Client: The target is a thioredoxin family protein from Shewanella.

Its sequence: MLTGQLDSATLLAQEDYQASYQDYEPDAAGLAPLQQVTEPTELLVIQGTWCPDCVREVPRLIRIAEQLNGTVFKLSHIGVDRDKTDPAGLAGRYDFNRIPTILVLRQGVELGRIVERPQTSLEQDLVDILGL

The starting minibinder: GERLLRISARRYERLLRFIHENHPRAYRRFQRQYARRTGVPYRRFFLDFLERRFGAERAEAMARAQQ

Co-folded model of the target and the binder:
Amino acid sequence: MLTGQLDSATLLAQEDYQASYQDYEPDAAGLAPLQQVTEPTELLVIQGTWCPDCVREVPRLIRIAEQLNGTVFKLSHIGVDRDKTDPAGLAGRYDFNRIPTILVLRQGVELGRIVERPQTSLEQDLVDILGL
Amino acid sequence: GERLLRISARRYERLLRFIHENHPRAYRRFQRQYARRTGVPYRRFFLDFLERRFGAERAEAMARAQQ
């Protein structure tokens, strides 16, 4: 399992993450409001590479973020072990219980989060959190 | 109450930032409480938390002050 600060390329090197990534095509119409965002926005993902919900959702989010490449969205990752911790205590700086937890942040302030799975879709949940 | 639920997305963001900066223990307590919930919209839970913590009149005044 991978823990601590991770990048998307390292995660997509995992066979199951890669499979989920390949299986997902983001909804271009659903992404359209996100293309209009100009404010720097961080998507911080607390995840476990051992967790089936993370294997499903995180690669989908990676693919979404790639299609937002001309915007100000930044995707960041923290991997946790089965106790939901990491050696440097990075995840412990946040209050979370279930994974994946996708935090939507602007200048260090959380505007909302997606927990385990989206209510509608990752695209629509981000639109809703950002009030678009 | 219902007036807080109608604030603009920009005022909501500024209110979140105001609470984070000026009431950091309340902000952290809100996030701990939210982390234990399932299926509740984040914005509604935050605004309800402010009303419980500060009372409706003070919560509305805080939101009104965010321009």

Consultant: Every structure and binding outcome discussed here comes from computation, not measurement.

Client: The first step is R17N+A35L. Binder R17, in helix 2, hydrogen-bonds to the backbone of target R106 and Q107 and rests on V109. Binder A35, in helix 3, sits against target F96. Is binding better afterward, or not?

Consultant: Not. It's predicted to be far worse, so the starting design remains the parent, the one we build on. The variant has no reliable placement on the target. Asparagine may be too short for arginine's bonds, or leucine too bulky beside F96, but the two effects can't be separated.

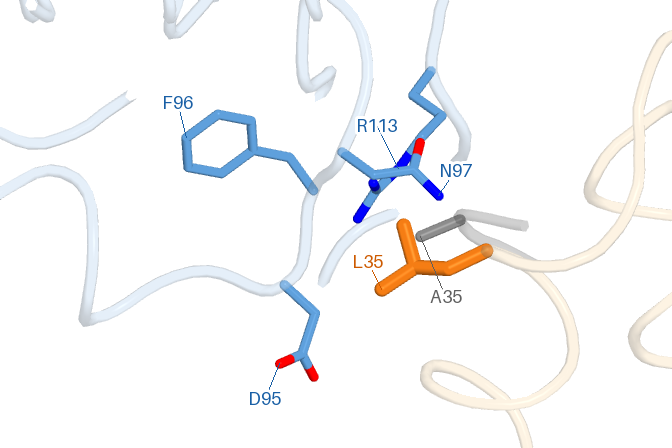
Binder swap A35L, with the old side chain gray, the new one orange, and target D95, F96, N97 and R113 blue. Here and below, any dashes link polar atoms that lie close in one sampled model; only those that persist from model to model count as bonds in the text.

Client: Next is H20Y+E21D, in helix 2. H20 touches target V109, while E21 has no lasting contact. Does this variant retain, exceed or fall short of the parent's binding?

Consultant: It exceeds it in the prediction and becomes the parent. Y20 covers target G108 as well as V109, and D21 stays uninvolved. Elsewhere, among other shifts, binder Q31 trades its hydrogen bond from target E110 to R113, and binder A9 and Y12 lose contacts. The larger ring plausibly helps, though this step isolates neither swap.

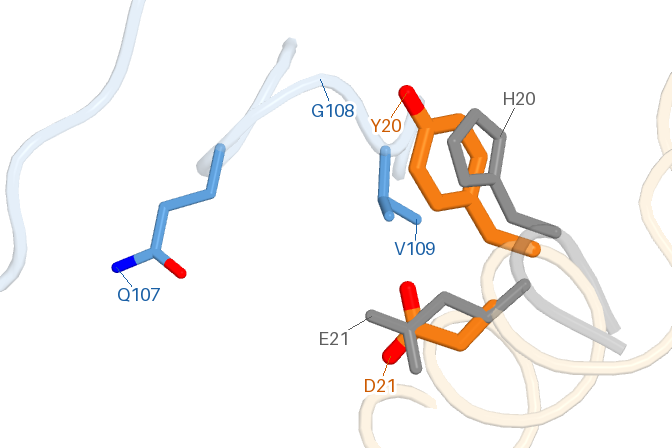
H20Y+E21D, with target Q107, G108 and V109.

Client: Binder T38, in the loop after helix 3, leans on target R98. Does T38E strengthen binding?

Consultant: Yes, modelled binding strengthens, and the swap is kept. E38 hydrogen-bonds to the backbone of target N97 and R98 and touches V115, while binder R37 gives up its backbone bond to R98. Glutamate probably has the reach to engage this target loop, and its charge suits the nearby arginines.

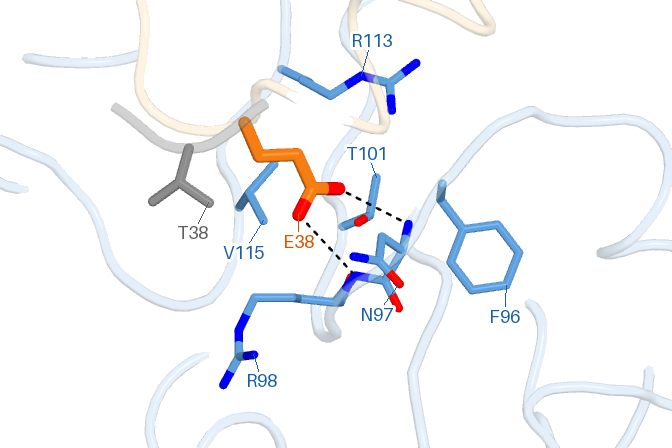
T38E among target N97, R98, R113 and V115.

Client: In helix 3, Y27 hydrogen-bonds to the backbone of target E110, and R32 lies against target D95. Were the binder to carry Y27R+R32E, how would it fare?

Consultant: Likely far worse than the parent, with no dependable bound arrangement predicted. Arginine may fail to reproduce tyrosine's bond, and glutamate would bring a negative charge near the acidic D95. Either or both could be responsible.

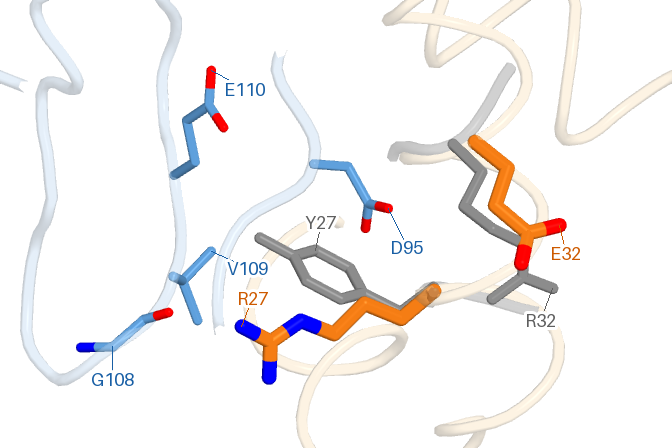
Y27R+R32E laid onto the parent's pose, with target D95, G108, V109 and E110.

Client: R25, also in helix 3, makes no regular contact with the target. Is binding better after R25E?

Consultant: Better, yes, as computed, so E25 joins the parent. It makes no regular contact either, although binder Q31 regains its hydrogen bond to target E110. The contacts don't directly explain the gain. An altered charge balance on this arginine-rich binder is one possibility.

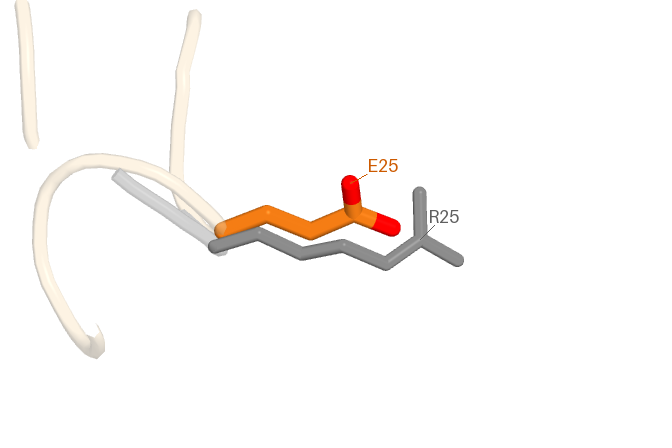
R25E, with no target residue near enough to draw.

Client: Now E13H+Q31Y. E13, in helix 2, forms a salt bridge with target R106, touches L111 and sits near the like-charged E39. Binder Q31, in helix 3, touches target D95 and hydrogen-bonds to E110 and R113. Does the variant match, beat or trail the parent?

Consultant: It trails far behind in predicted binding. H13 lies against target L111 and L130, without the salt bridge. Y31 keeps both hydrogen bonds, but binder Y20 slips off target G108, and binder A35 exchanges target F96 for a backbone bond to N97. The missing charge pair or the added bulk at 31 could each be costly.

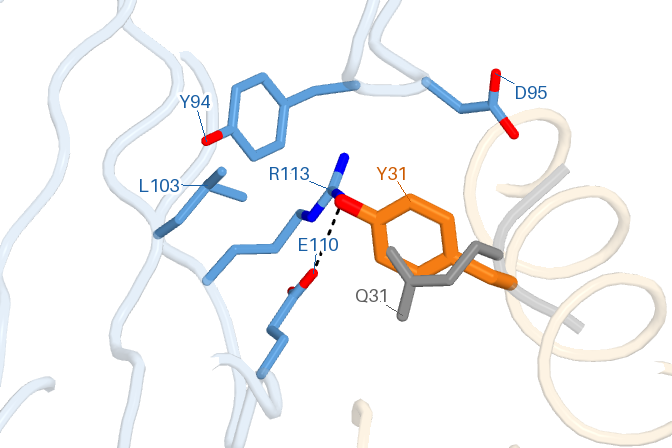
Q31Y, with target Y94, D95, L103, E110 and R113.

Client: Binder Y20 lies across target G108 and V109. Does Y20N make binding stronger?

Consultant: No, it's expected to get weaker. N20 keeps only V109. Binder R17 also loses its hold on target Q107, and binder Q31 its bond to target R113. A small amide apparently covers too little of this surface, where a loop runs into a strand.

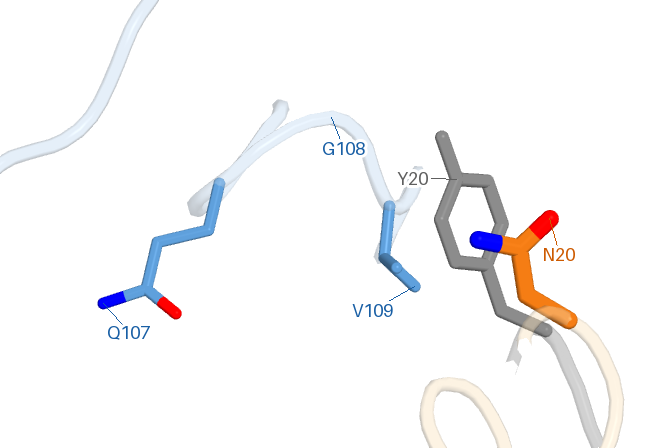
Y20N beside target Q107, G108 and V109.

Client: Binder R17 holds the backbone of target R106 and Q107. In the current parent, E38 adds salt bridges with target R98 and R113 to its backbone bonds. How would R17Q+E38L fare?

Consultant: Likely far worse than the parent, by the prediction. Q17 only grazes target R106, Q107 and V109. L38 rests on target R98 and V115, but its side chain can form neither hydrogen bonds nor salt bridges. Two polar anchors go together, so their shares of the loss are unknown.

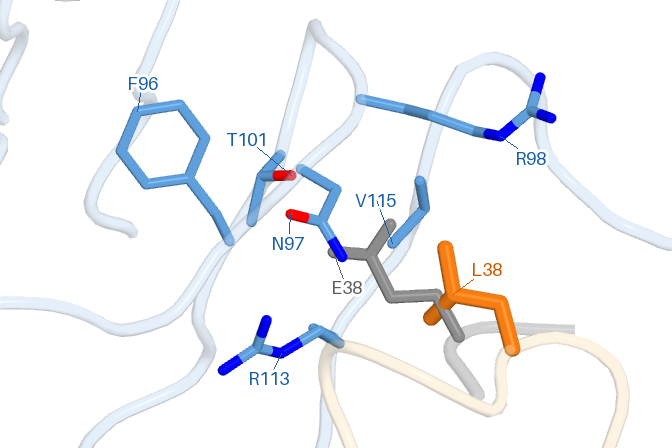
E38L among target F96, N97, R98, R113 and V115.

Client: Y42, in helix 4, lies along target E110, L111 and G112 and hydrogen-bonds to the E110 backbone. Is binding better after Y42K, or not?

Consultant: Not. It's computed to be far worse, and the binder finds no convincing position on the target. A flexible, charged lysine is probably a poor substitute for a flat ring lying on this strand.

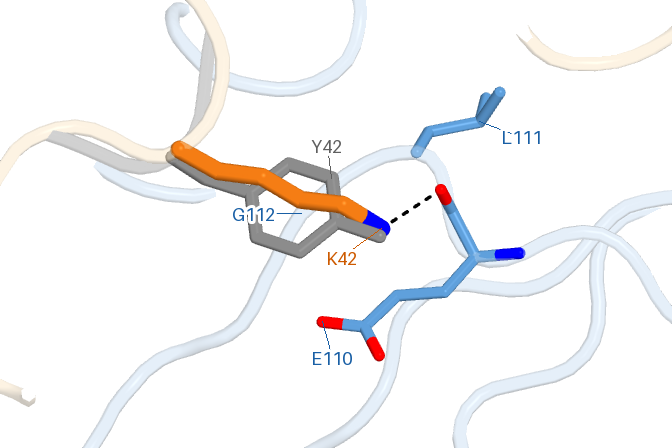
Y42K, with target E110, L111 and G112.

Client: Y20E replaces the ring over target G108 and V109 with an acid. Does it retain, exceed or fall short of the parent's binding?

Consultant: It falls far short in the model. E20 hardly reaches either residue. Binder Y27 and Y42 both lose their bonds to the target E110 backbone, though Y42 picks up that residue's side chain. Glutamate likely prefers water to this uncharged patch, and the disturbance seems to spread along the strand.

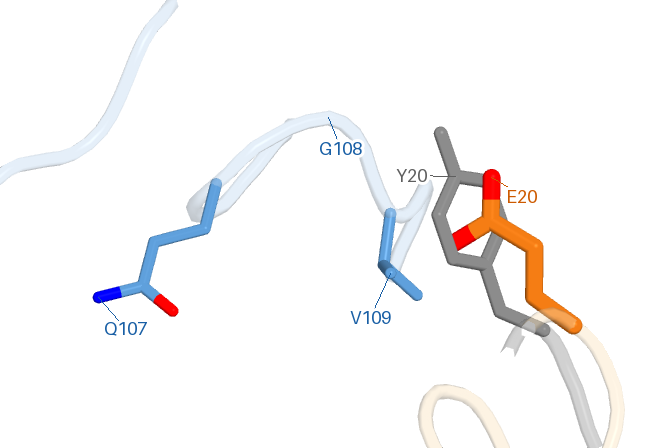
Y20E next to target Q107, G108 and V109.

Client: Y42F removes the hydroxyl from the tyrosine that bonds to the backbone of target E110. Does that strengthen binding?

Consultant: No, predicted binding weakens. F42 still covers target E110, L111 and G112, but the hydrogen bond is gone. Binder Y12 loses its bond to target L111, and binder Q31 its contacts with target D95 and R113. The drop is smaller than with lysine, suggesting that ring and hydroxyl each contribute.

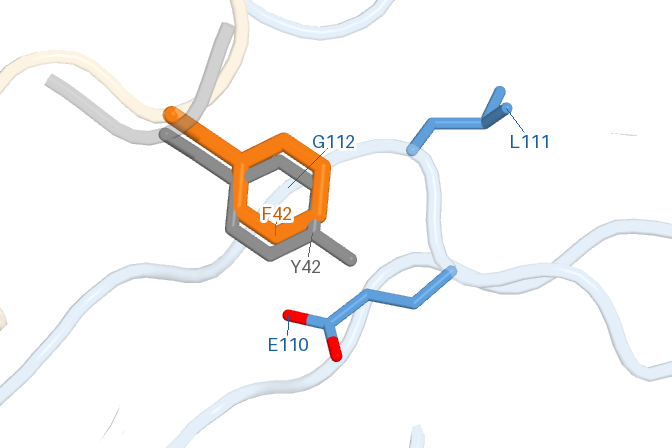
Y42F alongside target E110, L111 and G112.

Client: Were the binder to carry Y20Q, putting glutamine where tyrosine meets target G108 and V109, how would it compare?

Consultant: It's expected to do far worse than the parent. Q20 only brushes those residues, and binder Y27 and Y42 again lose the target E110 backbone. New contacts, including a bond from the backbone of binder G39 to target Q119, don't compensate. Glutamine is neutral, so lost packing explains both this result and glutamate's better than charge does.

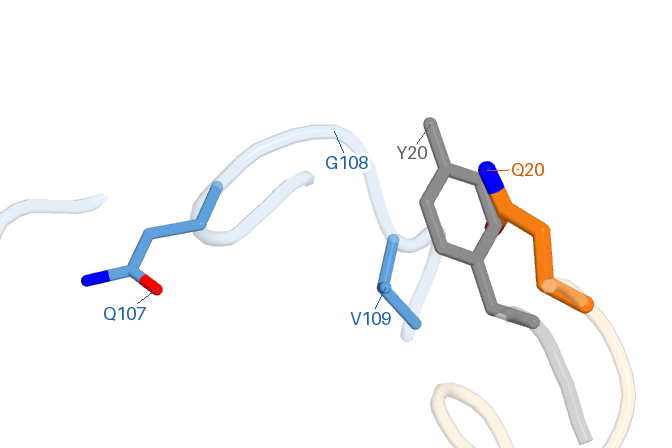
Y20Q, with target Q107, G108 and V109.

Client: Binder E38 bonds to the backbone of target N97 and R98, pairs with R98 and R113, and touches V115. Is binding better after E38Y?

Consultant: No, it's predicted to be worse. Y38 merely leans on R98, as the original threonine does. This site appears to reward negative charge and hydrogen-bond acceptors more than size.

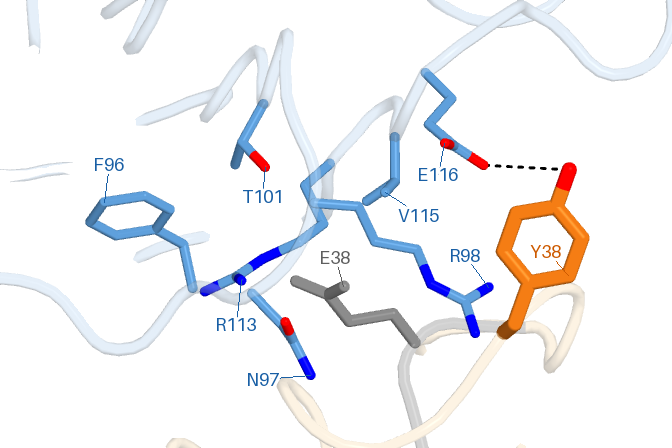
E38Y among target N97, R98, R113, V115 and E116.

Client: Y20V puts a small hydrophobic side chain in place of the ring on target G108 and V109. Does it match, beat or trail the parent?

Consultant: It trails in computed binding, though by less than glutamate or glutamine. V20 holds V109 but misses G108. Backbone bonds to target Q107 and E110 are lost, while binder R17 and Y42 bond to those side chains instead. Hydrophobicity alone seems insufficient without the ring's breadth.

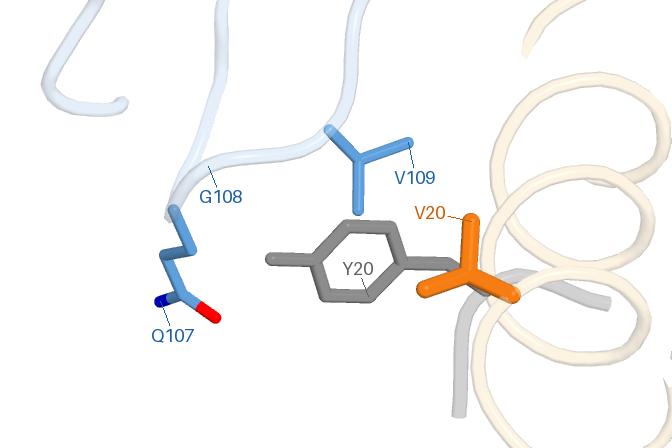
Y20V near target Q107, G108 and V109.

Client: R17E reverses the charge of the binder residue that grips the backbone of target R106 and Q107 and touches V109. Does it strengthen binding?

Consultant: No, modelled binding gets far weaker, and no trustworthy complex emerges. Arginine can donate hydrogen bonds to backbone carbonyls, which glutamate cannot, and nearby target E39 may repel an acid. This single swap shows that position 17 matters in the predictions, something the paired swaps only suggest.

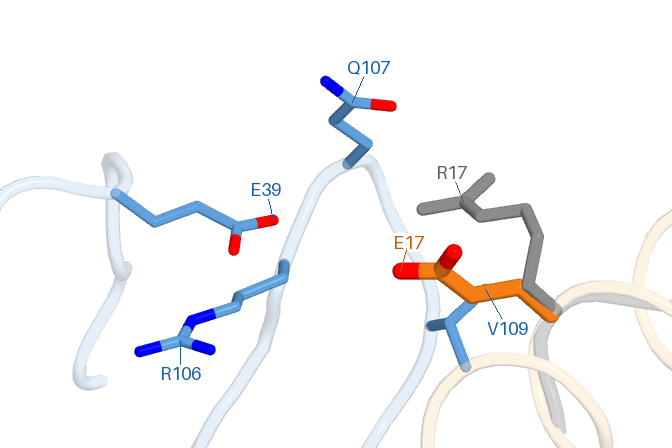
R17E laid onto the parent's pose, with target E39, R106, Q107 and V109.

Client: I19, in helix 2, has no persistent target contact. How would the binder fare with I19M?

Consultant: Likely on par with the parent, which stays in place. M19 also keeps clear of the target, which probably explains the tolerance. Binder Q31 loses its bond to target E110 with little predicted effect.

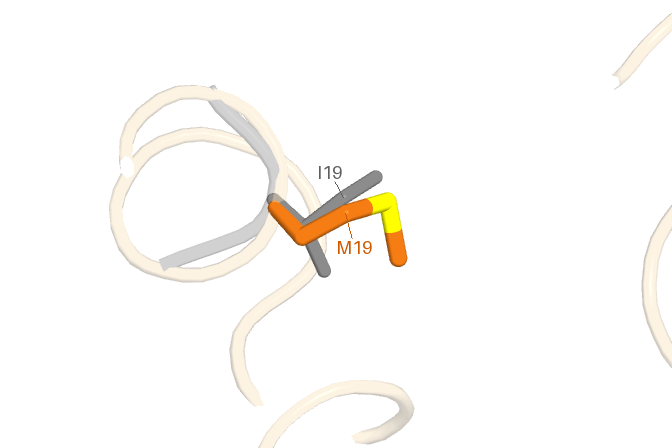
I19M, with no target residue close enough to show.

Client: Which design comes out best overall?

Consultant: The one carrying H20Y+E21D+R25E+T38E. It is predicted to bind far better than the start, with a confidently modelled interface.

Its sequence: GERLLRISARRYERLLRFIYDNHPEAYRRFQRQYARREGVPYRRFFLDFLERRFGAERAEAMARAQQ

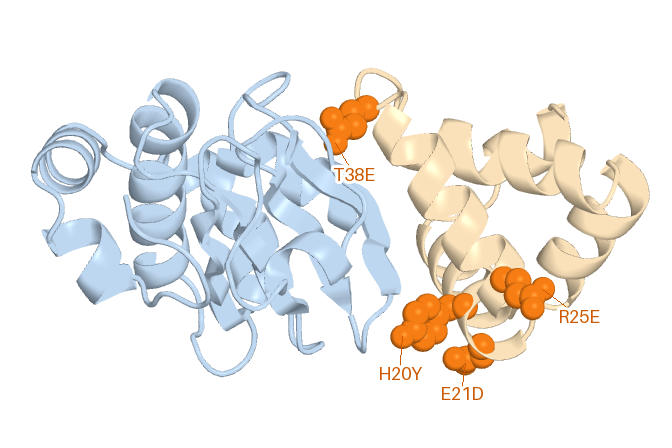
The whole final complex, with the target pale blue, the binder pale orange and the side chains that differ from the start as orange spheres.

Client: What does this target want from a binder?

Consultant: The predictions favor packing along the target stretch from G108 to R113, secured by hydrogen bonds to exposed backbone there and nearby. On the binder, that means arginine at 17 for the backbone of target R106 and Q107, and a broad ring at 20 over target G108 and V109. It also means tyrosine at 42, with both ring and hydroxyl, and glutamate at 38 for the target's N97 and R98 backbone and the charges of R98 and R113.

Binder E13, Y27, Q31, R32 and A35 also line the interface and look worth keeping, though the evidence comes only from paired swaps. Away from the interface, glutamate at 25 is favored for unclear reasons, and methionine at 19 is tolerated.

The predictions disfavor an acid at 17, small or flexible polar side chains at 20, and lysine or phenylalanine at 42. They also argue against trading the acid at 38 for uncharged bulk.